Designing an antibody Fv against a Catellatospora anti-sigma factor antagonist

The target, an anti-sigma factor antagonist from Catellatospora, or possibly one domain of it: MAVADDRVTHTTVVHGDVCRVELVGDIDMAVTEDLAGWLTTAIDTTGCRLLELDLSQTLFLDSTGITALLRVRQYADGRGVGFKCVDPAPFVRRIFDVTGVTPYLT

The starting Fv, with heavy chain (HC) and light chain (LC) variable domains: VH: EVHLLESGGNLVQPGGSLRLSCAASGFTFSSANMSWVRQAPGKGLEWVSGVYAKSGSTDYADAVKGRFTITRDNSKNTLYLQMNSLRAEDTAIYYCAKAGGILEPFVFDSWGQGTLVTVSS VL: DIQMTQSPSSLSASVGDRVTITCQASQDIYRMLAWYQQKPGKAPELRIYDASKLHTGVPSRFSGSGSGTDFTFTISSLQPEDIATYYCQQDFGTVATFGPGTKVDIK

Predicted structure:
């Protein structure tokens, strides 16, 4: 019987006061709560002053994903932590630009 | 059907303490972001404190920081607000509020009836 | 904190009238704004979230619009059951803040 596999994986690397979460996979409704959980946990446990989400291996992002990223930013702000999405692939960059969220997420 | 029922409101003297409870049913409590919102008599709404479902992290309005503590007990489906060093300006109806989705900590789609706290000398 | 203002503070209108309430935020809040209705003696009830999305079961005569700092709540045809105080609330910042409310009556 086919077993559900991990659609999205992440790796957390801390260097100095920067925590970088490298995401592999697309951000959609199925993963957004887990993604928000991983990022808010990183904020709470690493002591970083800047959390970077590496989107270089993310090809798709929907409106639920954008909401989740804006909520992570909201959470980070409340804890004095900077939050930025870095290295978005061209299609994801396009989505950020047309939805108007680029100033909040990059 | 979502139900939120606050209790514990009372008359207290300035400097006193109270603990409010909110009994919840009709939804998965452990997956919901929860808040307390208050309303002084004849006044508008003021958010007091919230707790995230996923992380358990808490936030407080400046007016109550250091005096109030929000907690949740997922095994009892109950939200609490411990209020210490109460002041006259804390006099209000206190509402328990449920956020509509796990990603929306401040979009309150369900509210309790409120419980009245009066702080008077 | 992000301060919210509302206009007008109160209004009276006839059944069937179009009612418009405005809300302003002290900073850009994108579209992270909700509208609540509070009837006398009752708890608030969500009507609009994300500036323009109707909460489940809300009549289509209610609508919201805006982005950035300026937001509008509209009742296209006022009904007797719409007598209430209406609050906007930003959900962008680290804490939630509400506008001061707009009381709507039928004349």
């Amino acid at each position: 019987m086919a077993v559900a596999d991990d659609r999205v994986t992440h790796t957390t690397v801390v260097h100095g006061d920067v925590c970088r979460v490298e995401l592999v996979g697309d951000i959609d409704m199925a993963v957004t709560e887990d993604l928000a959980g991983w990022l808010t946990t990183a904020i709470d446990t690493t002591g970083c002053r800047l959390l970077e989400l590496d989107l270089s291996q993310t090809l798709f992002l929907d409106s639920t994903g954008i909401t989740a990223l804006l909520r992570v930013r909201q959470y980070a702000d409340g804890r004095g932590v900077g939050f930025k999405c870095v290295d978005p692939a061209p299609f994801v960059r396009r989505i950020f630009d047309v939805t108007g969220v680029t100033p909040y997420l990059t | 059907e979502v139900h939120l029922l606050e209790s514990g409101g009372n008359l207290v003297q300035p400097g006193g303490s109270l603990r409010l409870s909110c009994a919840a049913s009709g939804f998965t409590f452990s997956s919901a972001n929860m808040s307390w919102v208050r309303q002084a008599p004849g006044k508008g709404l003021e958010w007091v404190s919230g707790v995230y479902a996923k992380s358990g992290s808490t936030d407080y309005a400046d007016a109550v920081k250091g005096r109030f503590t929000i907690t949740r007990d997922n095994s009892k489906n109950t939200l609490y607000l411990q209020m210490n060093s109460l002041r006259a300006e804390d006099t209000a109806i206190y509402y328990c509020a449920k956020a509509g989705g796990i990603l929306e900590p401040f979009v309150f789609d369900s509210w309790g009836q409120g419980t009245l706290v009066t702080v008077s000398s | 904190d992000i301060q919210m203002t509302q206009s007008p503070s109160s209004l009276s209108a006839s059944v069937g009238d179009r009612v418009t309430i405005t809300c302003q935020a002290s900073q850009d809040i994108y579209r992270m704004l909700a509208w609540y209705q509070q009837k006398p003696g009752k708890a608030p009830e969500l009507r609009i979230y994300d500036a323009s999305k109707l909460h489940t079961g809300v009549p289509s005569r209610f609508s919201g619009s805006g982005s950035g700092t300026d937001f509008t709540f509209t009742i296209s045809s006022l009904q007797p059951e719409d007598i209430a105080t209406y609050y906007c609330q930003q959900d962008f910042g680290t804490v939630a803040t509400f506008g001061p409310g707009t009381k709507v009556d039928i004349k």

The site is largely helical. In the starting model, the HC touches target Glu33, Arg71 and Tyr75, while the LC reaches target Leu70, Arg71, Arg73, Gln74, Asp77, Gly78, Val101 and Tyr104. Numbering is sequential along each chain shown.

All structures and outcomes here come from computation, not from laboratory measurement. Each candidate is made from, and compared with, the best design so far, called the template.

Does HC Y52F give better predicted affinity than the template has?

Prediction: No, far poorer affinity. HC Tyr52, in CDR-H2, rests against target Tyr75. Phenylalanine keeps the ring and removes only the hydroxyl, yet the candidate cannot be placed reliably on the target. The packing contact alone does not explain so large a loss.

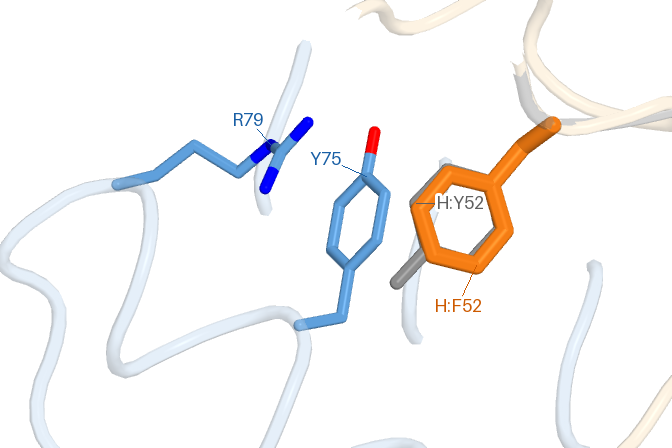
HC Y52F is overlaid on the template's pose near target Tyr75 and Arg79, with the old side chain gray, the new one orange and target residues blue. Here and below, any dashes link polar atoms that lie close in one sampled model; some don't hold up in repeat predictions, and the text doesn't count them.

How is HC L103G expected to change affinity?

Prediction: It probably lowers it. HC Leu103, in CDR-H3, hydrogen bonds through its backbone to target Arg71. Glycine could make that bond too, so the cost may lie in a looser loop or lost nonpolar bulk, though its contacts are uncertain.

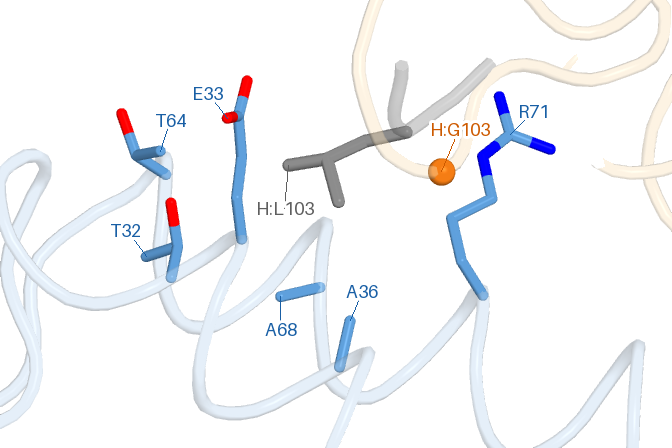
HC L103G is overlaid on the template's pose near target Glu33, Ala68 and Arg71.

Do HC Y52V, P105A and V107S together hurt modelled binding?

Prediction: Yes, severely. Valine removes the ring that meets target Tyr75. In CDR-H3, HC Pro105 grazes target Arg71 and Gln74, and HC Val107 grazes target Arg71; replacing them may reshape the loop. No dependable complex emerges, and the three effects cannot be separated.

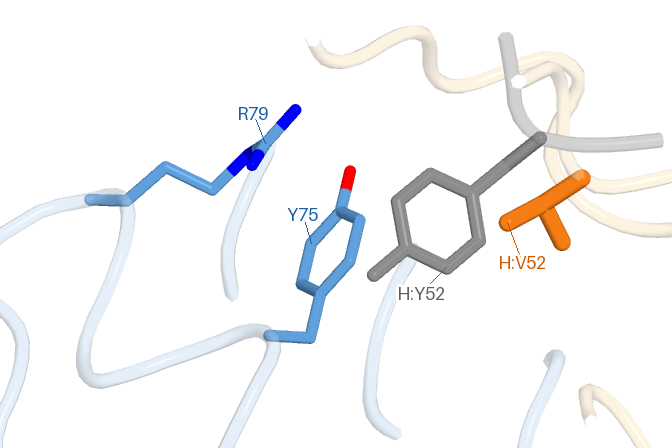
HC Y52V is shown with target Tyr75 and Arg79.

Is LC F92R expected to be harmful to binding?

Prediction: Yes, likely very harmful. LC Phe92, in CDR-L3, lies against target Arg73 and Tyr104, and its backbone hydrogen bonds to target Gln74. The new contacts are unresolved, but arginine would trade a nonpolar ring for a positive charge beside an already positive target residue.

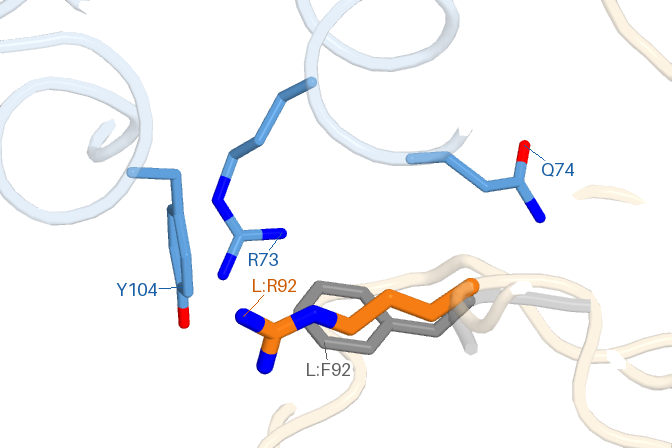
LC F92R is overlaid on the template's pose near target Arg73, Gln74 and Tyr104.

Do HC K54S and S57D with LC F92L improve on the template's predicted affinity?

Prediction: No, affinity is poorer. In CDR-H2, HC Lys54 has no lasting target contact and HC Ser57 only brushes target Arg79. Leucine at LC 92 stays nonpolar, which may preserve some packing against target Arg73 and Tyr104. With three replacements and an uncertain arrangement, that reading is tentative.

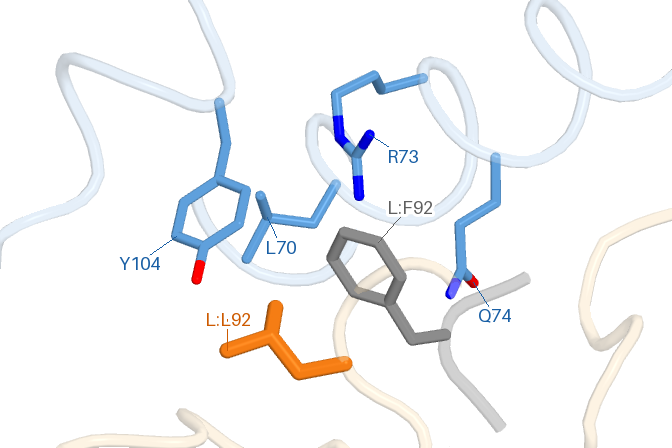
LC F92L is shown with target Leu70, Arg73, Gln74 and Tyr104.

How do HC K54N and S57N with LC M32Y change computed affinity?

Prediction: They probably lower it sharply. The two HC positions have little contact to lose, whereas LC Met32, in CDR-L1, leans on target Arg71. A rigid tyrosine might crowd a space that suits flexible methionine, but this replacement is not isolated and the model settles on no clear fit.

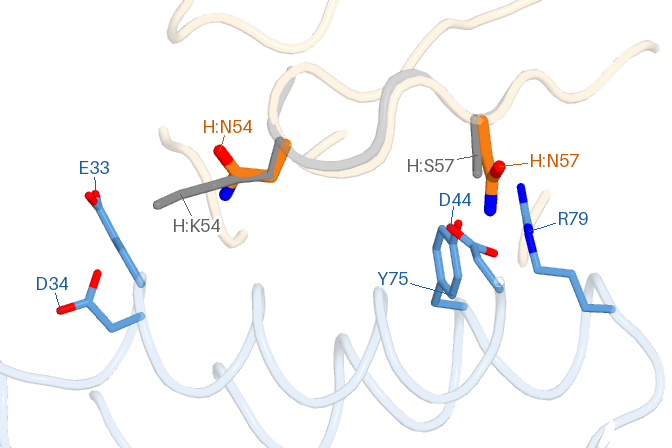
HC K54N and S57N are overlaid on the template's pose near target Glu33, Asp44, Tyr75 and Arg79.

Does combining HC S57R with LC Y30W and F92G hurt predicted binding?

Prediction: Yes, greatly. LC Tyr30, in CDR-L1, sits against target Leu70 and Val101, where tryptophan would need more room. Glycine removes the LC 92 ring, and the HC arginine brings like charge toward target Arg79. Any of these could contribute, and there is no reliable structure to distinguish them.

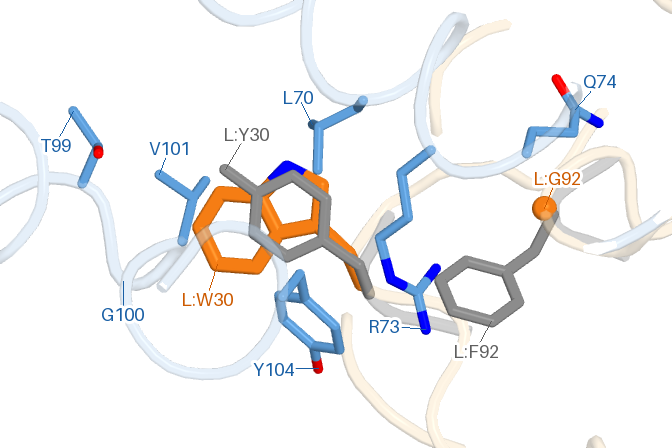
LC Y30W and F92G are overlaid on the template's pose near target Leu70, Arg73, Val101 and Tyr104.

Is LC F92D predicted to harm binding?

Prediction: Yes, likely by a wide margin. Aspartate might seem a natural partner for target Arg73, but no convincing complex forms. Since both charges fare badly at LC 92, the position probably depends on nonpolar surface against target Tyr104 and the hydrocarbon stretch of target Arg73.

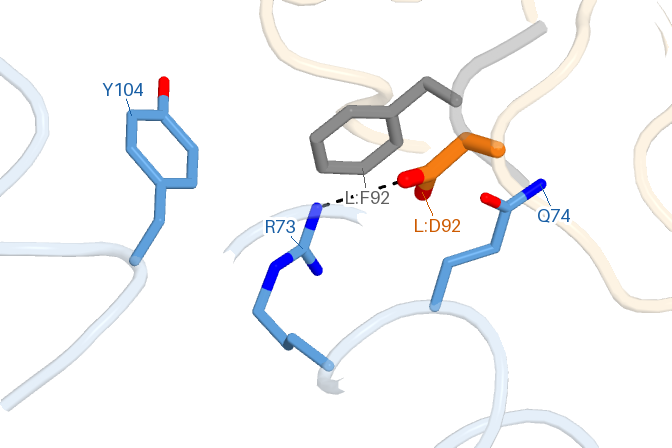
LC F92D is shown with target Arg73, Gln74 and Tyr104.

Does HC Y52L with LC D91G and F92H give better modelled affinity than the template has?

Prediction: No, much poorer affinity. LC Asp91, in CDR-L3, forms a salt bridge with target Arg71 and backbone hydrogen bonds to target Arg71 and Gln74. Glycine cannot supply the charge, histidine makes LC 92 more polar, and leucine removes the ring facing target Tyr75. The new contacts and each replacement's share remain unclear.

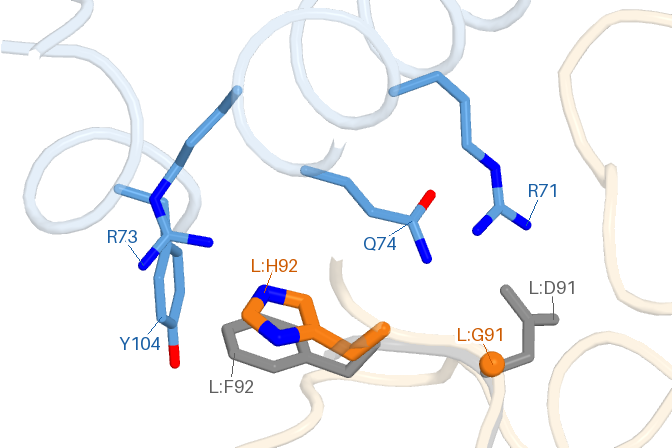
LC F92H and D91G are overlaid on the template's pose near target Arg71, Arg73, Gln74 and Tyr104.

How is HC Y52L alone expected to change affinity?

Prediction: It probably lowers it steeply. Tyrosine's packing against target Tyr75 gives way to an ill-defined complex. Leucine and phenylalanine each fall far short alone, suggesting that neither nonpolar bulk nor a bare ring is enough here.

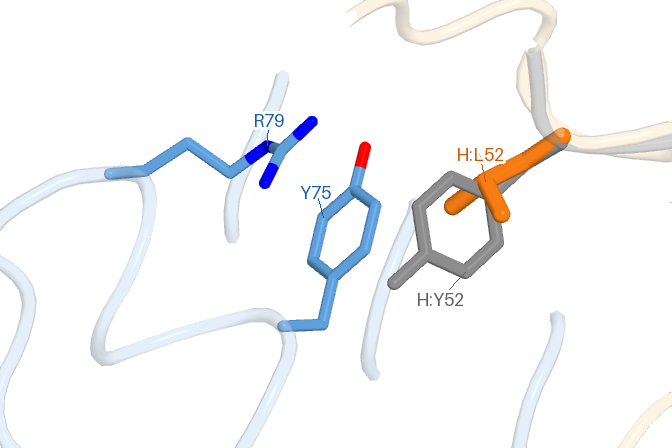
HC Y52L is overlaid on the template's pose near target Tyr75 and Arg79.

Does HC Y52I with LC D28V and F92Y hurt computed binding?

Prediction: Yes, heavily. LC Asp28, in CDR-L1, touches and hydrogen bonds to target Tyr104, and valine's side chain cannot form such a bond. LC 92 gains a hydroxyl, and the fit becomes uncertain. Losing HC Tyr52 could be enough, judging by earlier candidates, so the LC replacements cannot be assessed separately.

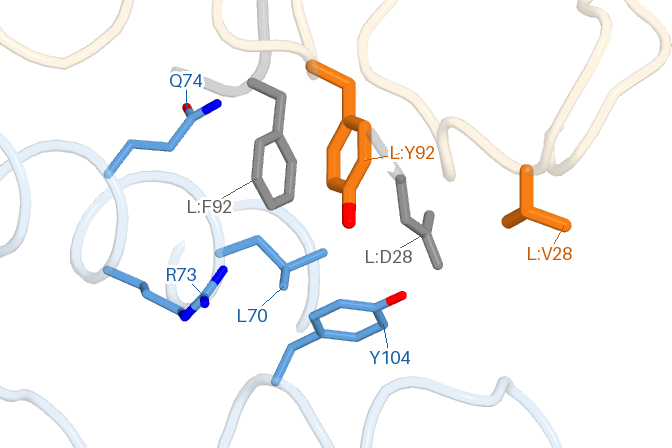
LC F92Y and D28V are shown with target Leu70, Arg73, Gln74 and Tyr104.

Is HC T58G with LC D91N and T94R expected to be harmful to binding?

Prediction: Yes, likely very harmful. HC Thr58, in CDR-H2, has no consistent target contact. Asparagine removes the charge that pairs with target Arg71, and a long arginine replaces LC Thr94 of CDR-L3 against target Asp77 and Gly78. The lost salt bridge is a plausible cause, but no trustworthy arrangement confirms it.

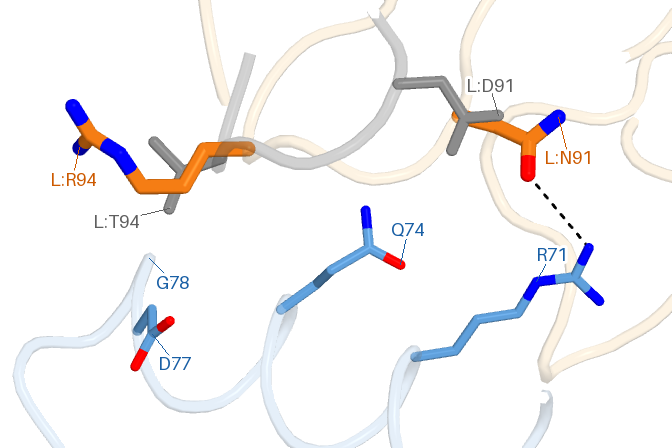
LC T94R and D91N are shown with target Arg71, Gln74, Asp77 and Gly78.

Does HC S57R with LC F92Y and G93R beat the template's predicted affinity?

Prediction: No, affinity is far poorer. LC Gly93, in CDR-L3, makes a backbone hydrogen bond to target Gln74, and arginine could crowd or distort this part of the loop. The added LC 92 hydroxyl and the positive charge near target Arg79 may also matter, though the new contacts cannot be established.

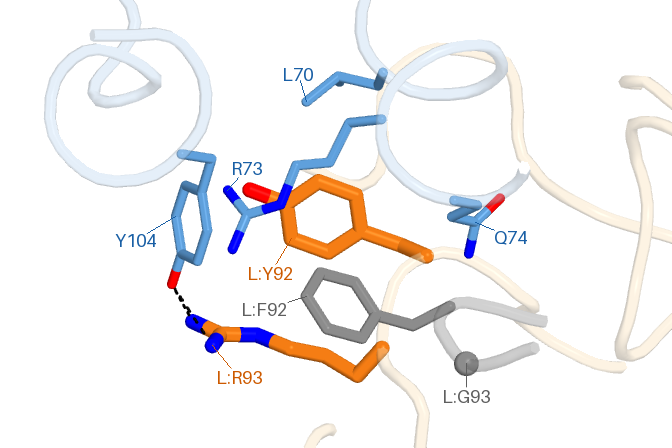
LC F92Y and G93R are shown with target Leu70, Arg73, Gln74 and Tyr104.

How does LC D91Y change modelled affinity?

Prediction: It probably lowers it greatly. Tyrosine cannot replace aspartate's salt bridge to target Arg71, and its bulk may disturb the backbone bonds to target Arg71 and Gln74. Without a well-defined complex, charge and size cannot be told apart. The template is still the starting design.

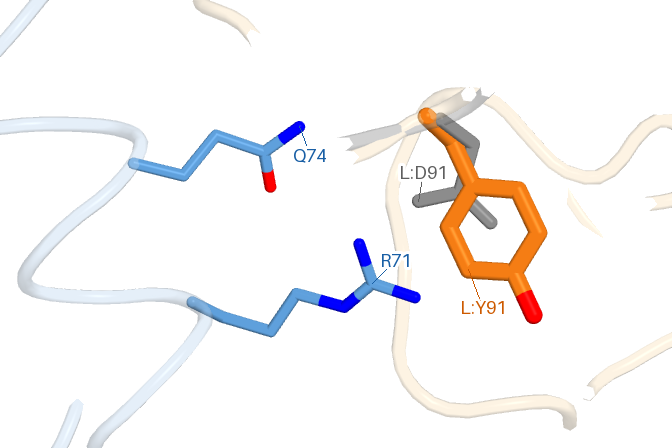
LC D91Y is overlaid on the template's pose near target Arg71 and Gln74.

Does LC Y30F hurt predicted binding?

Prediction: No, it helps greatly, and this candidate becomes the template. Phenylalanine keeps tyrosine's contacts with target Leu70 and Val101 and adds target Gly100 and Tyr104. Shedding the hydroxyl probably lets the ring settle into this largely nonpolar patch. Elsewhere, HC Ser57 now packs against target Arg79, and HC Ile102 against target Ala36 and Thr40, suggesting a wider adjustment of the interface.

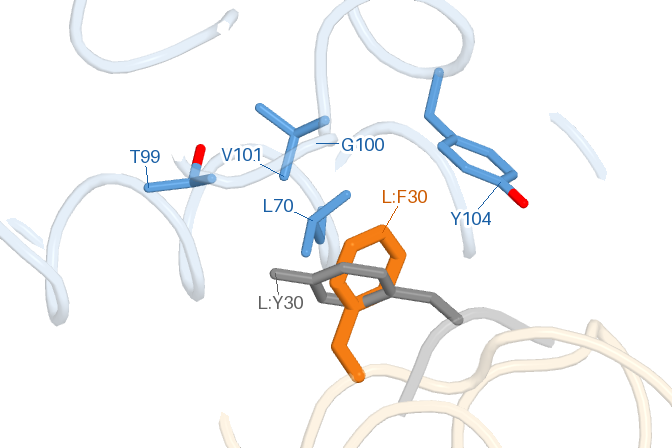
LC Y30F is shown with target Leu70, Thr99, Gly100, Val101 and Tyr104.

Is HC S57A with LC D28S and M32L predicted to be harmful to binding?

Prediction: No, likely beneficial, and all three are carried forward. In the new template, HC Ser57 hydrogen bonds to target Tyr75; alanine gives up that bond but keeps the packing against target Tyr75 and Arg79. LC Asp28 by now only skims target Tyr104, and serine lightly touches target Gly100 and Tyr104. LC Leu32 retains methionine's contacts with target Leu70 and Arg71 but not Thr67.

Elsewhere, HC Lys54 gains a hydrogen bond to the backbone of target Gly37, and LC Gln27 gains one to target Tyr104. HC Ile102 exchanges target Thr40 for Glu33, while LC Phe30 loses its packing against target Gly100 and Tyr104. The more compact side chains may let the Fv seat itself better, but no single replacement can take the credit.

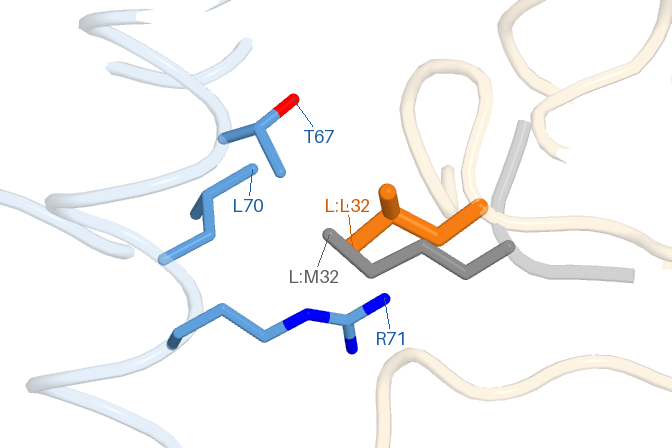
LC M32L is shown with target Thr67, Leu70 and Arg71.

The best design overall carries HC S57A and LC D28S, Y30F and M32L. It has a confidently modelled interface and is predicted to bind far better than the start.

Its sequence: VH: EVHLLESGGNLVQPGGSLRLSCAASGFTFSSANMSWVRQAPGKGLEWVSGVYAKSGATDYADAVKGRFTITRDNSKNTLYLQMNSLRAEDTAIYYCAKAGGILEPFVFDSWGQGTLVTVSS VL: DIQMTQSPSSLSASVGDRVTITCQASQSIFRLLAWYQQKPGKAPELRIYDASKLHTGVPSRFSGSGSGTDFTFTISSLQPEDIATYYCQQDFGTVATFGPGTKVDIK

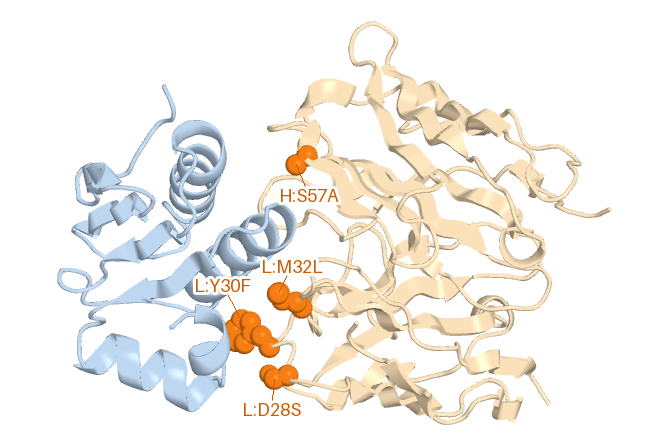
The whole final complex shows the target in pale blue, the binder in pale orange and side chains that differ from the start as orange spheres.

The predictions favor a binder centered on the target's helical stretch from Leu70 to Tyr75. In CDR-L3, they favor LC Asp91 for its salt bridge to target Arg71, LC Phe92 against target Leu70, Arg73 and Tyr104, and backbone bonds from LC Asp91 and Gly93 to target Gln74. The clearest gain is phenylalanine at LC 30, which finally rests against target Ile66, Leu70, Thr99 and Val101.

On the HC, they favor Tyr52 against target Tyr75 and Leu103 beside target Glu33, Ala68 and Arg71. The compact HC Ala57, LC Ser28 and LC Leu32 are supported only as a set. The predictions argue against charge at LC 92, tyrosine at LC 91, glycine at HC 103, and leucine or even phenylalanine at HC 52. Each tyrosine needs judging in its own surroundings: removing the hydroxyl is strongly favored at LC 30 and strongly disfavored at HC 52.